The target was the endolytic peptidoglycan transglycosylase RlpA from Pseudomonadota.

Target sequence: MPPSRLRARLALVLAPFVLASCTQVNPRHDGTREAPLNCTQARHYQEAGTASWYGREHHGRRTASGQTFNMHGLTAAHRTLPFGSRIRVTNVGNGRSVVLTVNDRGPFIKGRFLDVSYRAARDLDFVRAGITRVKVEAVHAC

Starting minibinder: ESLRDRARRYFPRLAVPLIERLEALREEGRPDSEEGRAVKARLRRLRKRYRHGLTASLLFSMRRILEQ

In silico complex, binder last:
Amino acid sequence: MPPSRLRARLALVLAPFVLASCTQVNPRHDGTREAPLNCTQARHYQEAGTASWYGREHHGRRTASGQTFNMHGLTAAHRTLPFGSRIRVTNVGNGRSVVLTVNDRGPFIKGRFLDVSYRAARDLDFVRAGITRVKVEAVHAC
Amino acid sequence: ESLRDRARRYFPRLAVPLIERLEALREEGRPDSEEGRAVKARLRRLRKRYRHGLTASLLFSMRRILEQ
């Protein structure tokens, strides 16, 4: 349950950004056709939604940025943020927060917008739950 | 053309219609019908064909799509 002050700010922020967001550019399952955010959009990026995490089964696999996925790194997959973007991810349920670097594209699941590394899920305390509600805000992009 | 470039170019074109069909079958309550099994089998063959060119989060998404 968000505090009343946060609830009011979240409502104002979500309404403008959702209408202006790149979700209308087909965020569903075709990551190859979704338009990237430009630098101005990325610097002001904020969104709330459901995150999940990925780990051992994908450790050592290439990410979309060309890096090797390291489950112990502080990284995230996002459909449209520029690679190298730094995002603050906050677990709404417990208030824990971590800064992640975007180095992968995805998730490609309807209703999902963020996958985080195993290490990030540990720091956010949702490994066992598998998913959690998060708020995401850019701290550095481009 | 690299394996990653071919997967990026062709995998979505072939896989997206099958994923959309599988989602429709799930909404109808028939994901394990003969058609649902056939769609899943085709998706698994595409994943196998392109596996070494698919990225970490994409493979994670495919696992979740096929295991729903």
């Amino acid at each position: 349950m968000p505090p009343s002050r946060l609830r009011a700010r979240l409502a104002l922020v979500l309404a403008p950004f959702v209408l202006a967001s790149c979700t209308q550019v087909n965020p569903r399952h075709d990551g190859t056709r979704e338009a990237p955010l430009n630098c101005t959009q990325a610097r002001h990026y904020q969104e709330a939604g459901t995150a999940s995490w990925y780990g051992r089964e994908h450790h050592g696999r290439r990410t979309a940025s060309g890096q090797t996925f390291n489950m112990h790194g502080l990284t995230a997959a996002h459909r449209t943020l520029p690679f190298g973007s730094r995002i603050r991810v906050t677990n709404v349920g417990n208030g824990r927060s971590v800064v992640l670097t975007v180095n992968d594209r995805g998730p490609f699941i309807k209703g999902r917008f963020l996958d985080v590394s195993y290490r990030a899920a540990r720091d956010l305390d949702f490994v066992r739950a598998g998913i959690t509600r998060v708020k995401v805000e850019a701290v550095h992009a481009c | 053309e690299s394996l990653r470039d071919r997967a990026r170019r062709y995998f979505p074109r072939l896989a997206v219609p099958l994923i959309e069909r599988l989602e429709a079958l799930r909404e109808e309550g028939r994901p394990d019908s003969e058609e649902g099994r056939a769609v899943k089998a085709r998706l698994r063959r595409l994943r196998k064909r392109y596996r070494h060119g698919l990225t970490a989060s994409l493979l994670f998404s495919m696992r979740r799509i096929l295991e729903q």

All structures and binding effects described here were computed, and none was measured.

## Variant 1: positions 23, 27 and 58

Glu23Arg and Glu27Ser in the binder's first helix, with Leu58Ala in its third, ranked far worse than the starting design. Glu23 had formed a salt bridge with target Arg28, Glu27 had grazed target Lys110, and Leu58 had rested against target Phe108. No reliable binding pose emerged, possibly because the changes removed a charge pair and hydrophobic cover together.

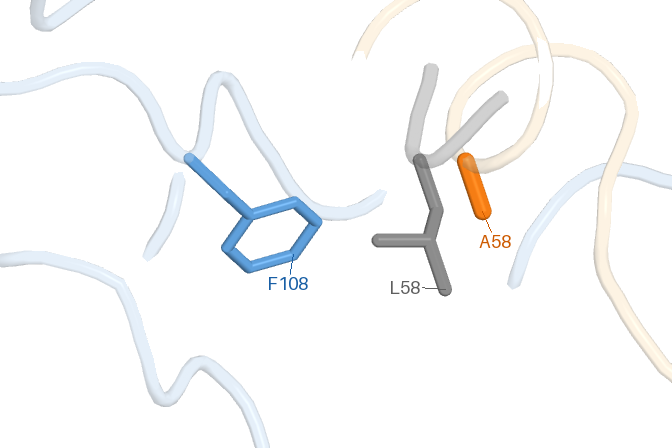
Leu58Ala beside target Phe108, overlaid on the earlier pose, with the old side chain gray, the new one orange and the target blue. Throughout, dashed lines are the polar contacts of just the one model drawn; a bond that most other predictions lack is treated as absent in the text.

## Variant 2: positions 56, 59 and 64

Ala56Val, Leu59Lys and Arg64Tyr, all in helix 3, came out far behind in the prediction. Ala56 had nestled against target Tyr54, Arg61 and Phe69, with a backbone hydrogen bond to target Arg62. Leu59 had touched target Arg61, and Arg64 target Ile109. The variant could not be placed confidently, so crowding by valine and repulsion between lysine and target Arg61 were only possible explanations.

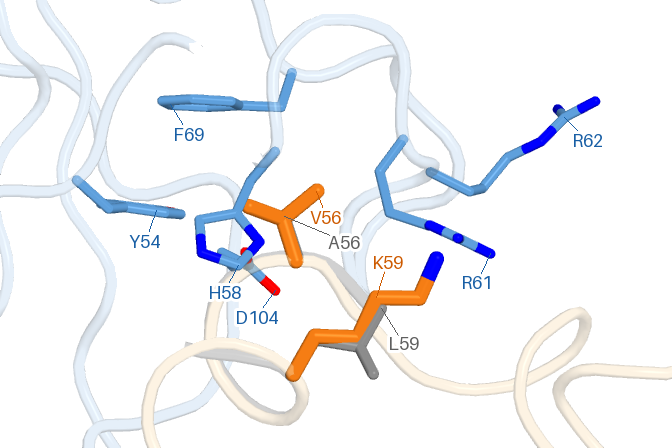
Ala56Val and Leu59Lys on the earlier pose, near target Tyr54, Arg61 and Phe69.

## Variant 3: positions 16 and 57

Pairing Val16Ile in helix 1 with Ser57Ala in helix 3 was predicted to be strongly deleterious. Val16 had no consistent target contact, whereas Ser57 had lain against target Tyr54, hydrogen bonding to target Asp115 and, through the backbone, to target Asp104. Alanine has no hydroxyl to offer a carboxylate, which may explain why the pose became uncertain.

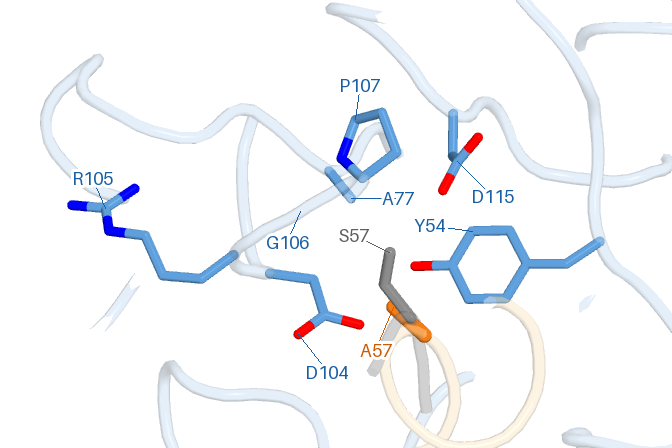
Ser57Ala on the earlier pose, near target Tyr54, Asp104 and Asp115.

## Variant 4: positions 16 and 20

With Val16Ile and Glu20Phe in helix 1, the modelled interaction got much weaker. Neither original residue had steadily touched the target, and the variant gave no trustworthy complex. The contacts did not explain this result.

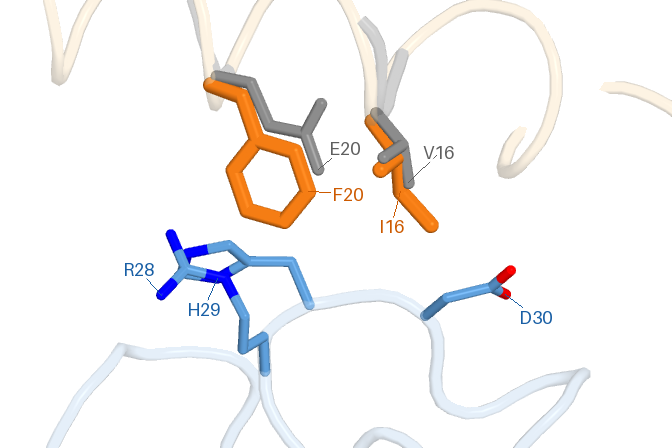
Glu20Phe and Val16Ile on the earlier pose, with target Arg28, His29 and Asp30.

## Variant 5: positions 58, 60 and 64

The helix 3 changes Leu58Met, Phe60Gly and Arg64Gln ranked far lower than the start. Phe60 had spread across target Ser52, Trp53, Tyr54, His58 and Asp115, while glycine only brushed His58. In the shifted pose, Met58 still met target Phe108, and Gln64 hydrogen bonded to target Arg112. Glycine was the likeliest culprit, since it both removed the ring and tends to destabilize helices.

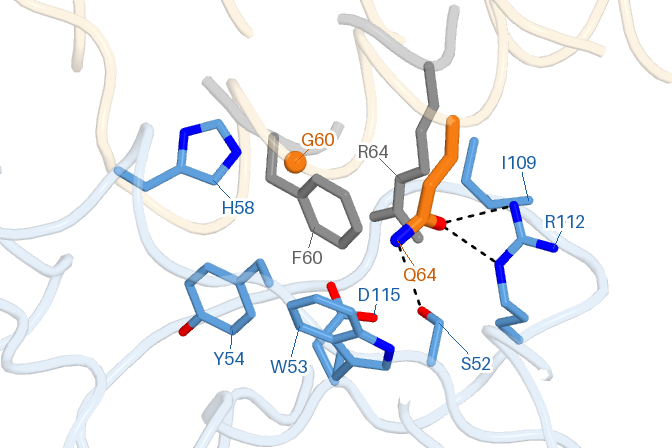
Arg64Gln and Phe60Gly with target Trp53, Tyr54, His58 and Arg112.

## Variant 6: positions 4 and 19

Arg4Leu and Ile19Asn, both in helix 1, also ranked far worse. Arg4 had only skimmed target Thr63, Ala64 and Gly66, and Ile19 had no regular target partner. Those contacts hardly accounted for the loss of a dependable pose, though a polar asparagine might have disturbed the binder's own packing.

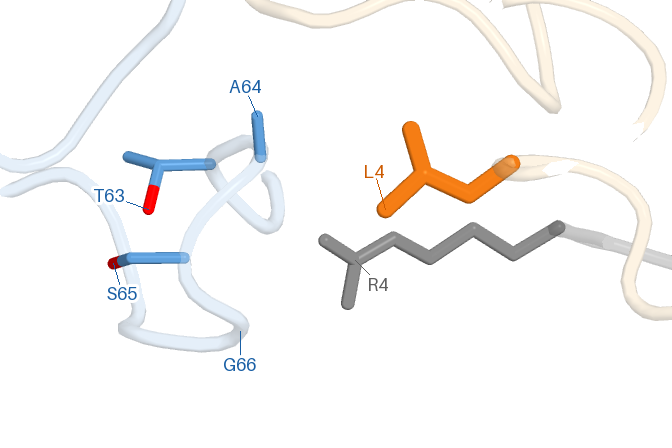
Arg4Leu beside target Thr63, Ala64, Ser65 and Gly66.

## Variant 7: positions 4 and 56

Combining Arg4Tyr in helix 1 with Ala56Met in helix 3 put the design far behind in the prediction. Arg4 had been peripheral, but Ala56 had sat close enough to pair its backbone with that of target Arg62. Methionine may have been too bulky for that close approach, although there was no convincing pose to confirm it.

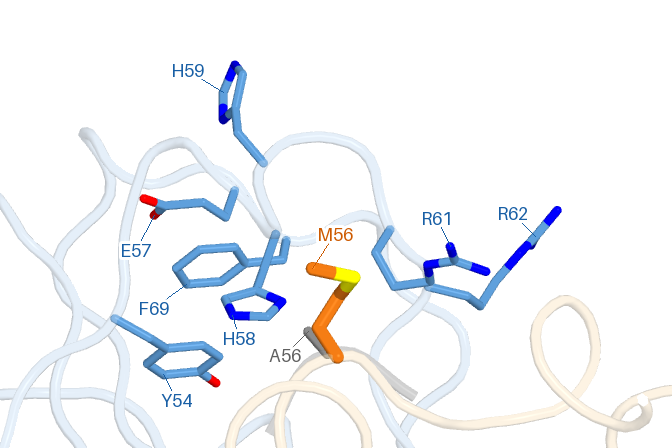
Ala56Met on the earlier pose, among target Tyr54, Arg61, Arg62 and Phe69.

## Variant 8: positions 13, 56 and 61

Arg13Tyr in helix 1, with Ala56Ile and Ser61Arg in helix 3, greatly weakened the modelled interaction. Arg13 had made no lasting contact. Ser61 had tucked against target Phe108 and Ile109 and hydrogen bonded to the Phe108 backbone. Enlarging both of the small helix 3 residues plausibly obstructed the fit, and the binder's placement became unreliable.

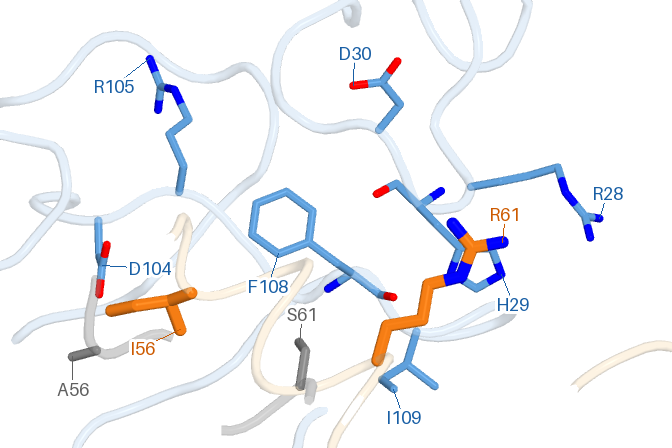
Ala56Ile and Ser61Arg on the earlier pose, with target Asp104, Phe108 and Ile109.

## Variant 9: positions 51, 57 and 61

Arg51Asp in helix 2, plus Ser57His and Ser61Ile in helix 3, ranked far lower. Arg51 had made a backbone hydrogen bond to target Arg61 despite their matching charges, so aspartate could in principle have eased repulsion. Any such benefit was perhaps outweighed by replacing the small, hydrogen-bonding serines with bulkier residues. No clear binding arrangement remained.

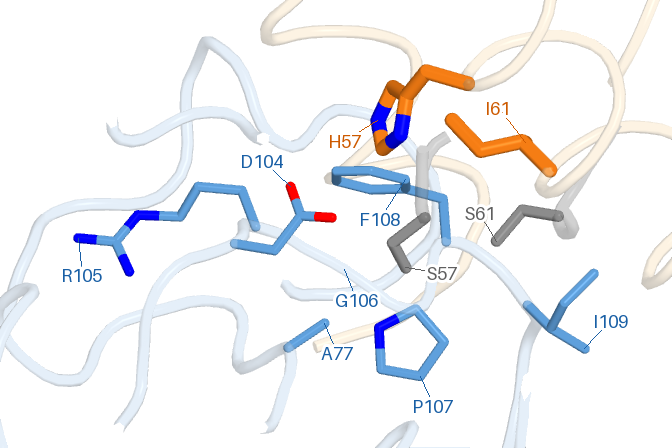
Ser57His and Ser61Ile on the earlier pose, along target Asp104 to Ile109.

## Variant 10: positions 8 and 57

Arg8Met in helix 1 and Ser57Thr in helix 3 were together predicted to be highly deleterious. Arg8 had no persistent contact, which cast suspicion on position 57. Threonine keeps a hydroxyl, but its extra methyl group may have prevented a good approach to target Asp115. The resulting pose was too uncertain to tell.

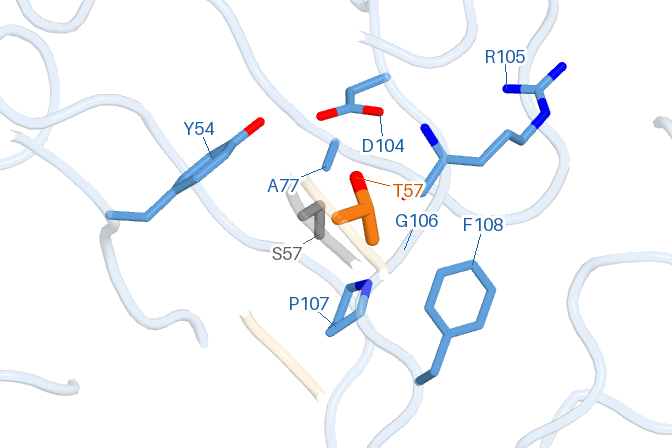
Ser57Thr on the earlier pose, near target Tyr54, Ala77 and Asp104.

## Variant 11: positions 56 and 63

Ala56Ile with Arg63Glu, both in helix 3, came out far behind the start, which remained the best design so far. Ile56 kept the backbone bond to target Arg62, but the binder shifted. Its helix 1 gained contacts with target Phe108 and Lys110, while its Phe60 left target His58 and its Ile65 left target Ile109.

Arg63 had formed a salt bridge with target Glu57. Glutamate instead put like charges together, although it hydrogen bonded to target His58. Both repulsion and displacement could have contributed.

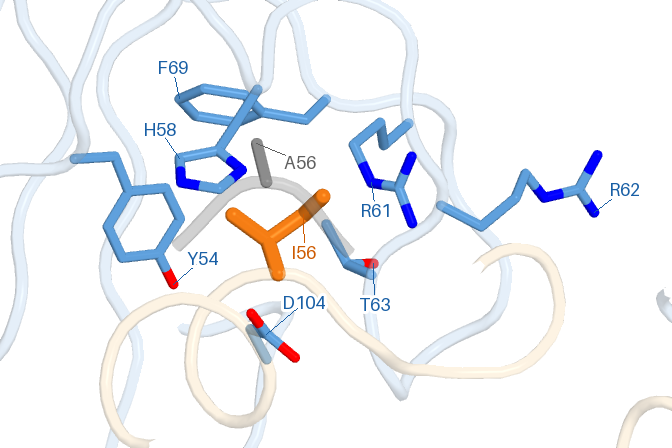
Ala56Ile among target Tyr54, His58, Arg62 and Phe69, with the old binder overlaid on the new pose.

## Variant 12: positions 17, 20 and 64

Pro17Arg and Glu20Phe in helix 1, with Arg64Gln in helix 3, ranked better, and all were carried forward. Phe20 reached target Phe108, and in the adjusted pose binder Val16 and Ile19 joined it around that ring. Binder Arg13 also met target Arg33, while binder Ala56 lost touch with target Arg61.

Gln64 stayed against target Ile109 without placing a positive charge beside target Arg112. Position 17 made no steady contact before or after, but removing proline may have regularized the helix. Glu20Phe and Arg64Gln had each appeared in much lower-ranked variants, so the accompanying changes apparently mattered, and no single change could take the credit.

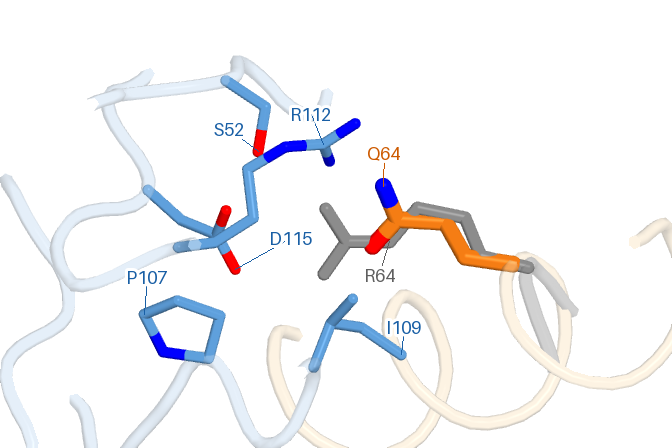
Arg64Gln beside target Ile109 and Arg112.

## Variant 13: positions 56 and 68

Ala56Asn in helix 3 and Gln68Tyr at the binder's tail ranked far worse than the new best design so far. Gln68 had only glanced off target Ile109, while Ala56 had fitted against target Tyr54 and Phe69. The prediction settled on no credible pose. A larger, polar side chain probably suited that aromatic niche less well than a methyl group.

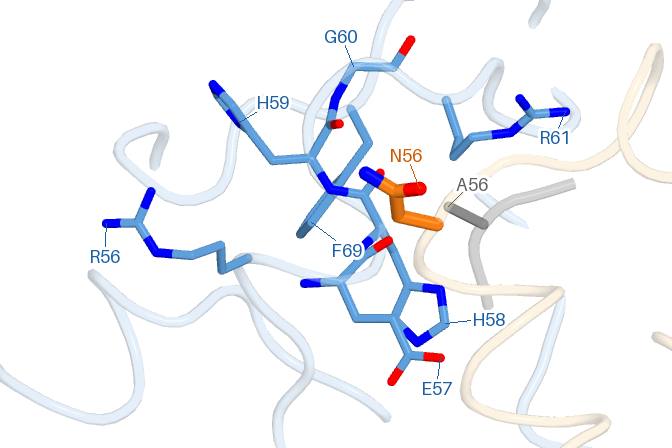
Ala56Asn on the earlier pose, near target His58, Arg61 and Phe69.

## Variant 14: positions 17, 57 and 65

Arg17Lys in helix 1, with Ser57Gln and Ile65Val in helix 3, ranked lower. Position 17 stayed out of steady contact. Gln57 preserved the hydrogen bonds to target Asp104 and Asp115 and also reached target Ala77, Gly106 and Pro107, perhaps explaining a milder drop than with other Ser57 replacements. However, the shorter Val65 scarcely reached target Ile109, and packing was lost between binder Phe60 and target Ser52 and between binder Arg63 and target Glu57.

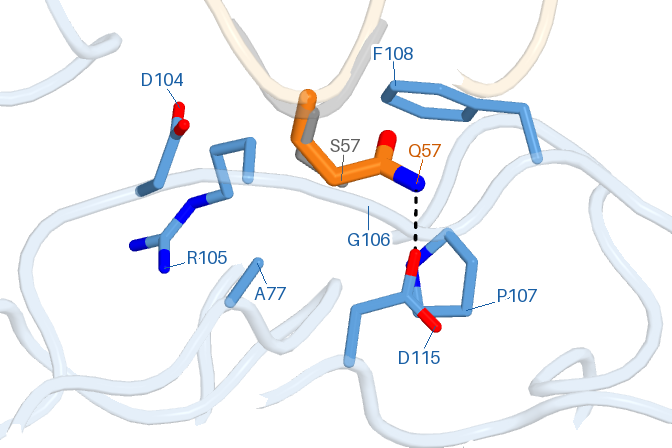
Ser57Gln among target Ala77, Asp104, Pro107 and Asp115.

## Variant 15: positions 58 and 60

Leu58Met and Phe60Met in helix 3 made the modelled interaction much weaker. Met58 maintained contact with target Phe108. Met60 retained target Tyr54 and His58 but gave up Ser52, Trp53 and Asp115, and helix 1 lost some packing on target Phe108 and Lys110. A flexible chain seemed a poor substitute for the broad ring, although Leu58Met accompanied both Phe60 replacements and could have shared the blame.

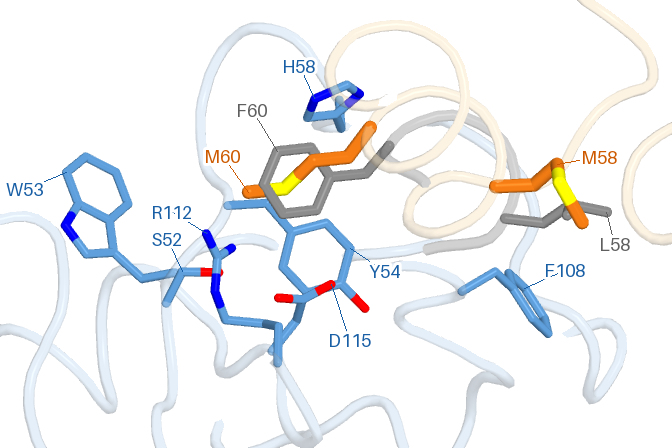
Phe60Met and Leu58Met with target Trp53, Tyr54, His58 and Phe108.

## Variant 16: positions 28 and 61

Glu28Leu in helix 1 and Ser61Thr in helix 3 were predicted to be strongly deleterious. Position 28 had no stable target contact in either form. Thr61 kept the hydrogen bond to the target Phe108 backbone but lost target Ile109. The binder moved, its Arg47 gaining a salt bridge with target Glu57 as its Arg13 and Ile19 parted from target Arg33 and Phe108, respectively. Even an added methyl group may have been too much here.

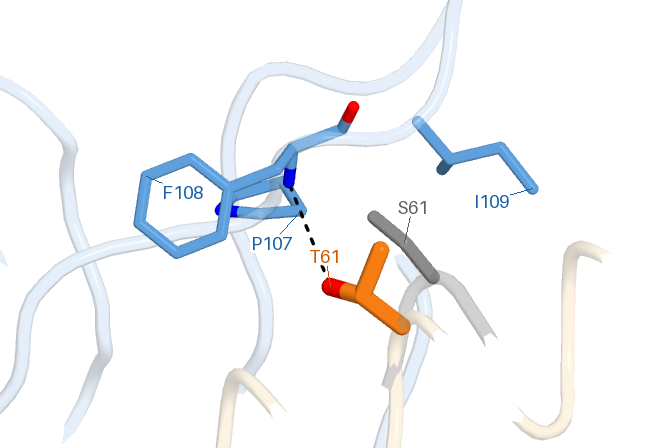
Ser61Thr beside target Pro107, Phe108 and Ile109, with the old binder overlaid on the new pose.

## Variant 17: positions 23 and 50

Glu23Gln in helix 1 and Tyr50His in helix 2 came out ahead in the prediction, and both were kept. Glu23 had leaned on target Lys110 and hydrogen bonded to its backbone. Gln23 bonded to the backbones of target Phe108 and Lys110 and lay against Ile109, plausibly because an amide can donate hydrogen bonds as well as accept them.

Binder Arg8 and Glu27 gained packing on target Arg62 and Lys110, respectively, and binder Gln64 bonded to target Arg112, while binder Arg13 left target Arg33. Position 50 had no consistent contact either way, making Gln23 the likelier contributor, though it was not tested alone.

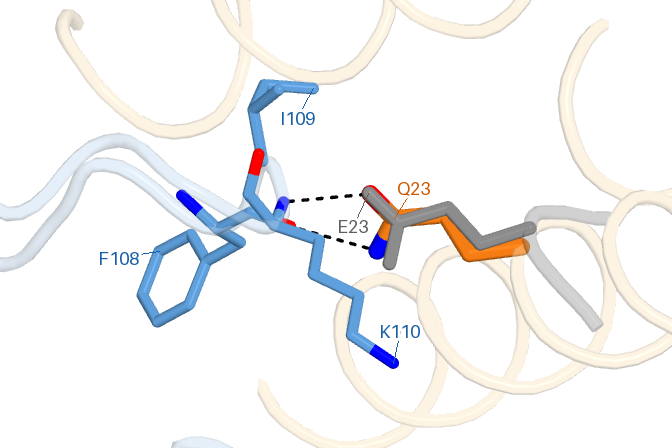
Glu23Gln beside target Phe108, Ile109 and Lys110.

## Variant 18: positions 20, 27 and 61

Phe20Gln and Glu27Tyr in helix 1, with Ser61Trp in helix 3, ranked far below the best design so far. Phe20 had contacted target Thr32 and Phe108, Glu27 had formed a salt bridge with target Lys110, and Ser61 had bonded to the target Phe108 backbone. The variant had no well-defined pose, probably because packing, charge pairing and close fit around one target loop were all disrupted.

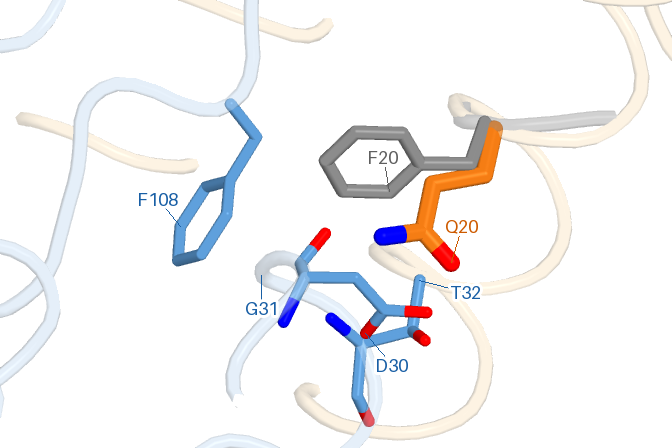
Phe20Gln on the earlier pose, near target Thr32 and Phe108.

## Variant 19: positions 51 and 54

Arg51Gln in helix 2 and Leu54Arg in the following loop ranked far worse. Arg51 had lain against target Arg61, a contact that glutamine did not maintain. Arg54, like leucine, only grazed target Arg62, but brought a positive charge near it. As the pose shifted, binder Arg8 and Thr55 lost that arginine, and binder Gln23 lost its bond to target Phe108. Lost packing or new repulsion could have been responsible.

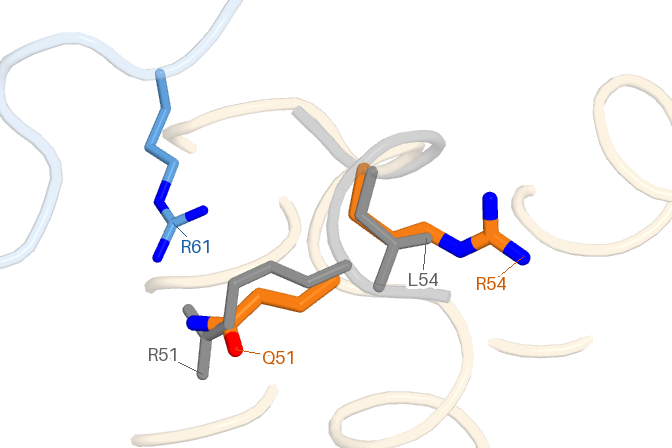
Arg51Gln and Leu54Arg with target Arg61.

## The resulting design

Variant 17 was the overall best and ranked far better than the start. It carried Pro17Arg, Glu20Phe, Glu23Gln, Tyr50His and Arg64Gln.

Final sequence: ESLRDRARRYFPRLAVRLIFRLQALREEGRPDSEEGRAVKARLRRLRKRHRHGLTASLLFSMRQILEQ

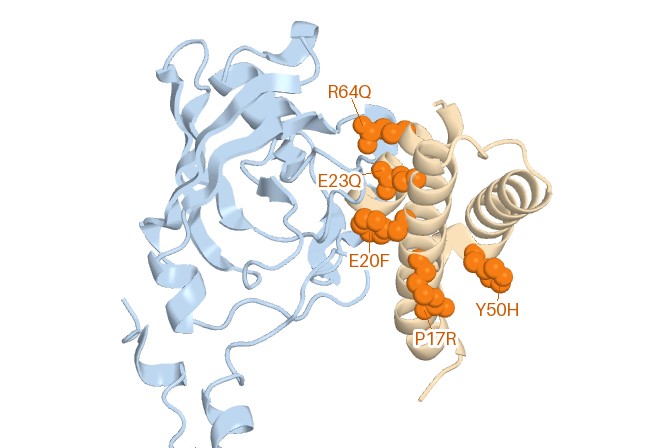
The final complex, with the target pale blue, the binder pale orange and side chains that differ from the start as orange spheres.

## What RlpA wants from a binder

Every variant combined changes, so the preferences at individual positions are inferences. The predictions favored a closely seated helix 3 with small residues at the tightest spots: Ala56 against target Tyr54 and Phe69, Ser57 bonding to target Asp104 and Asp115, and Ser61 bonding to the target Phe108 backbone. Alongside them, they favored an aromatic Phe60 over target Trp53, Tyr54 and His58, and a positive Arg63 facing target Glu57.

Around the target's Phe108 and Ile109, the predictions favored hydrophobic cover from binder Val16, Ile19, Phe20, Leu58 and Ile65, in a design without proline at position 17. Neutral amides suited the edges, with binder Gln23 meeting the loop's backbone and Gln64 meeting target Arg112, while binder Glu27 paired with target Lys110.

The combinations to avoid, by these predictions, were those that enlarged binder Ala56 or Ser61, replaced Ser57, removed the Phe60 ring or reversed the charge of Arg63. Removing a like-charge pair was not automatically helpful either: binder Arg51 packed against target Arg61 in the best design, and both variants that replaced it ranked far lower.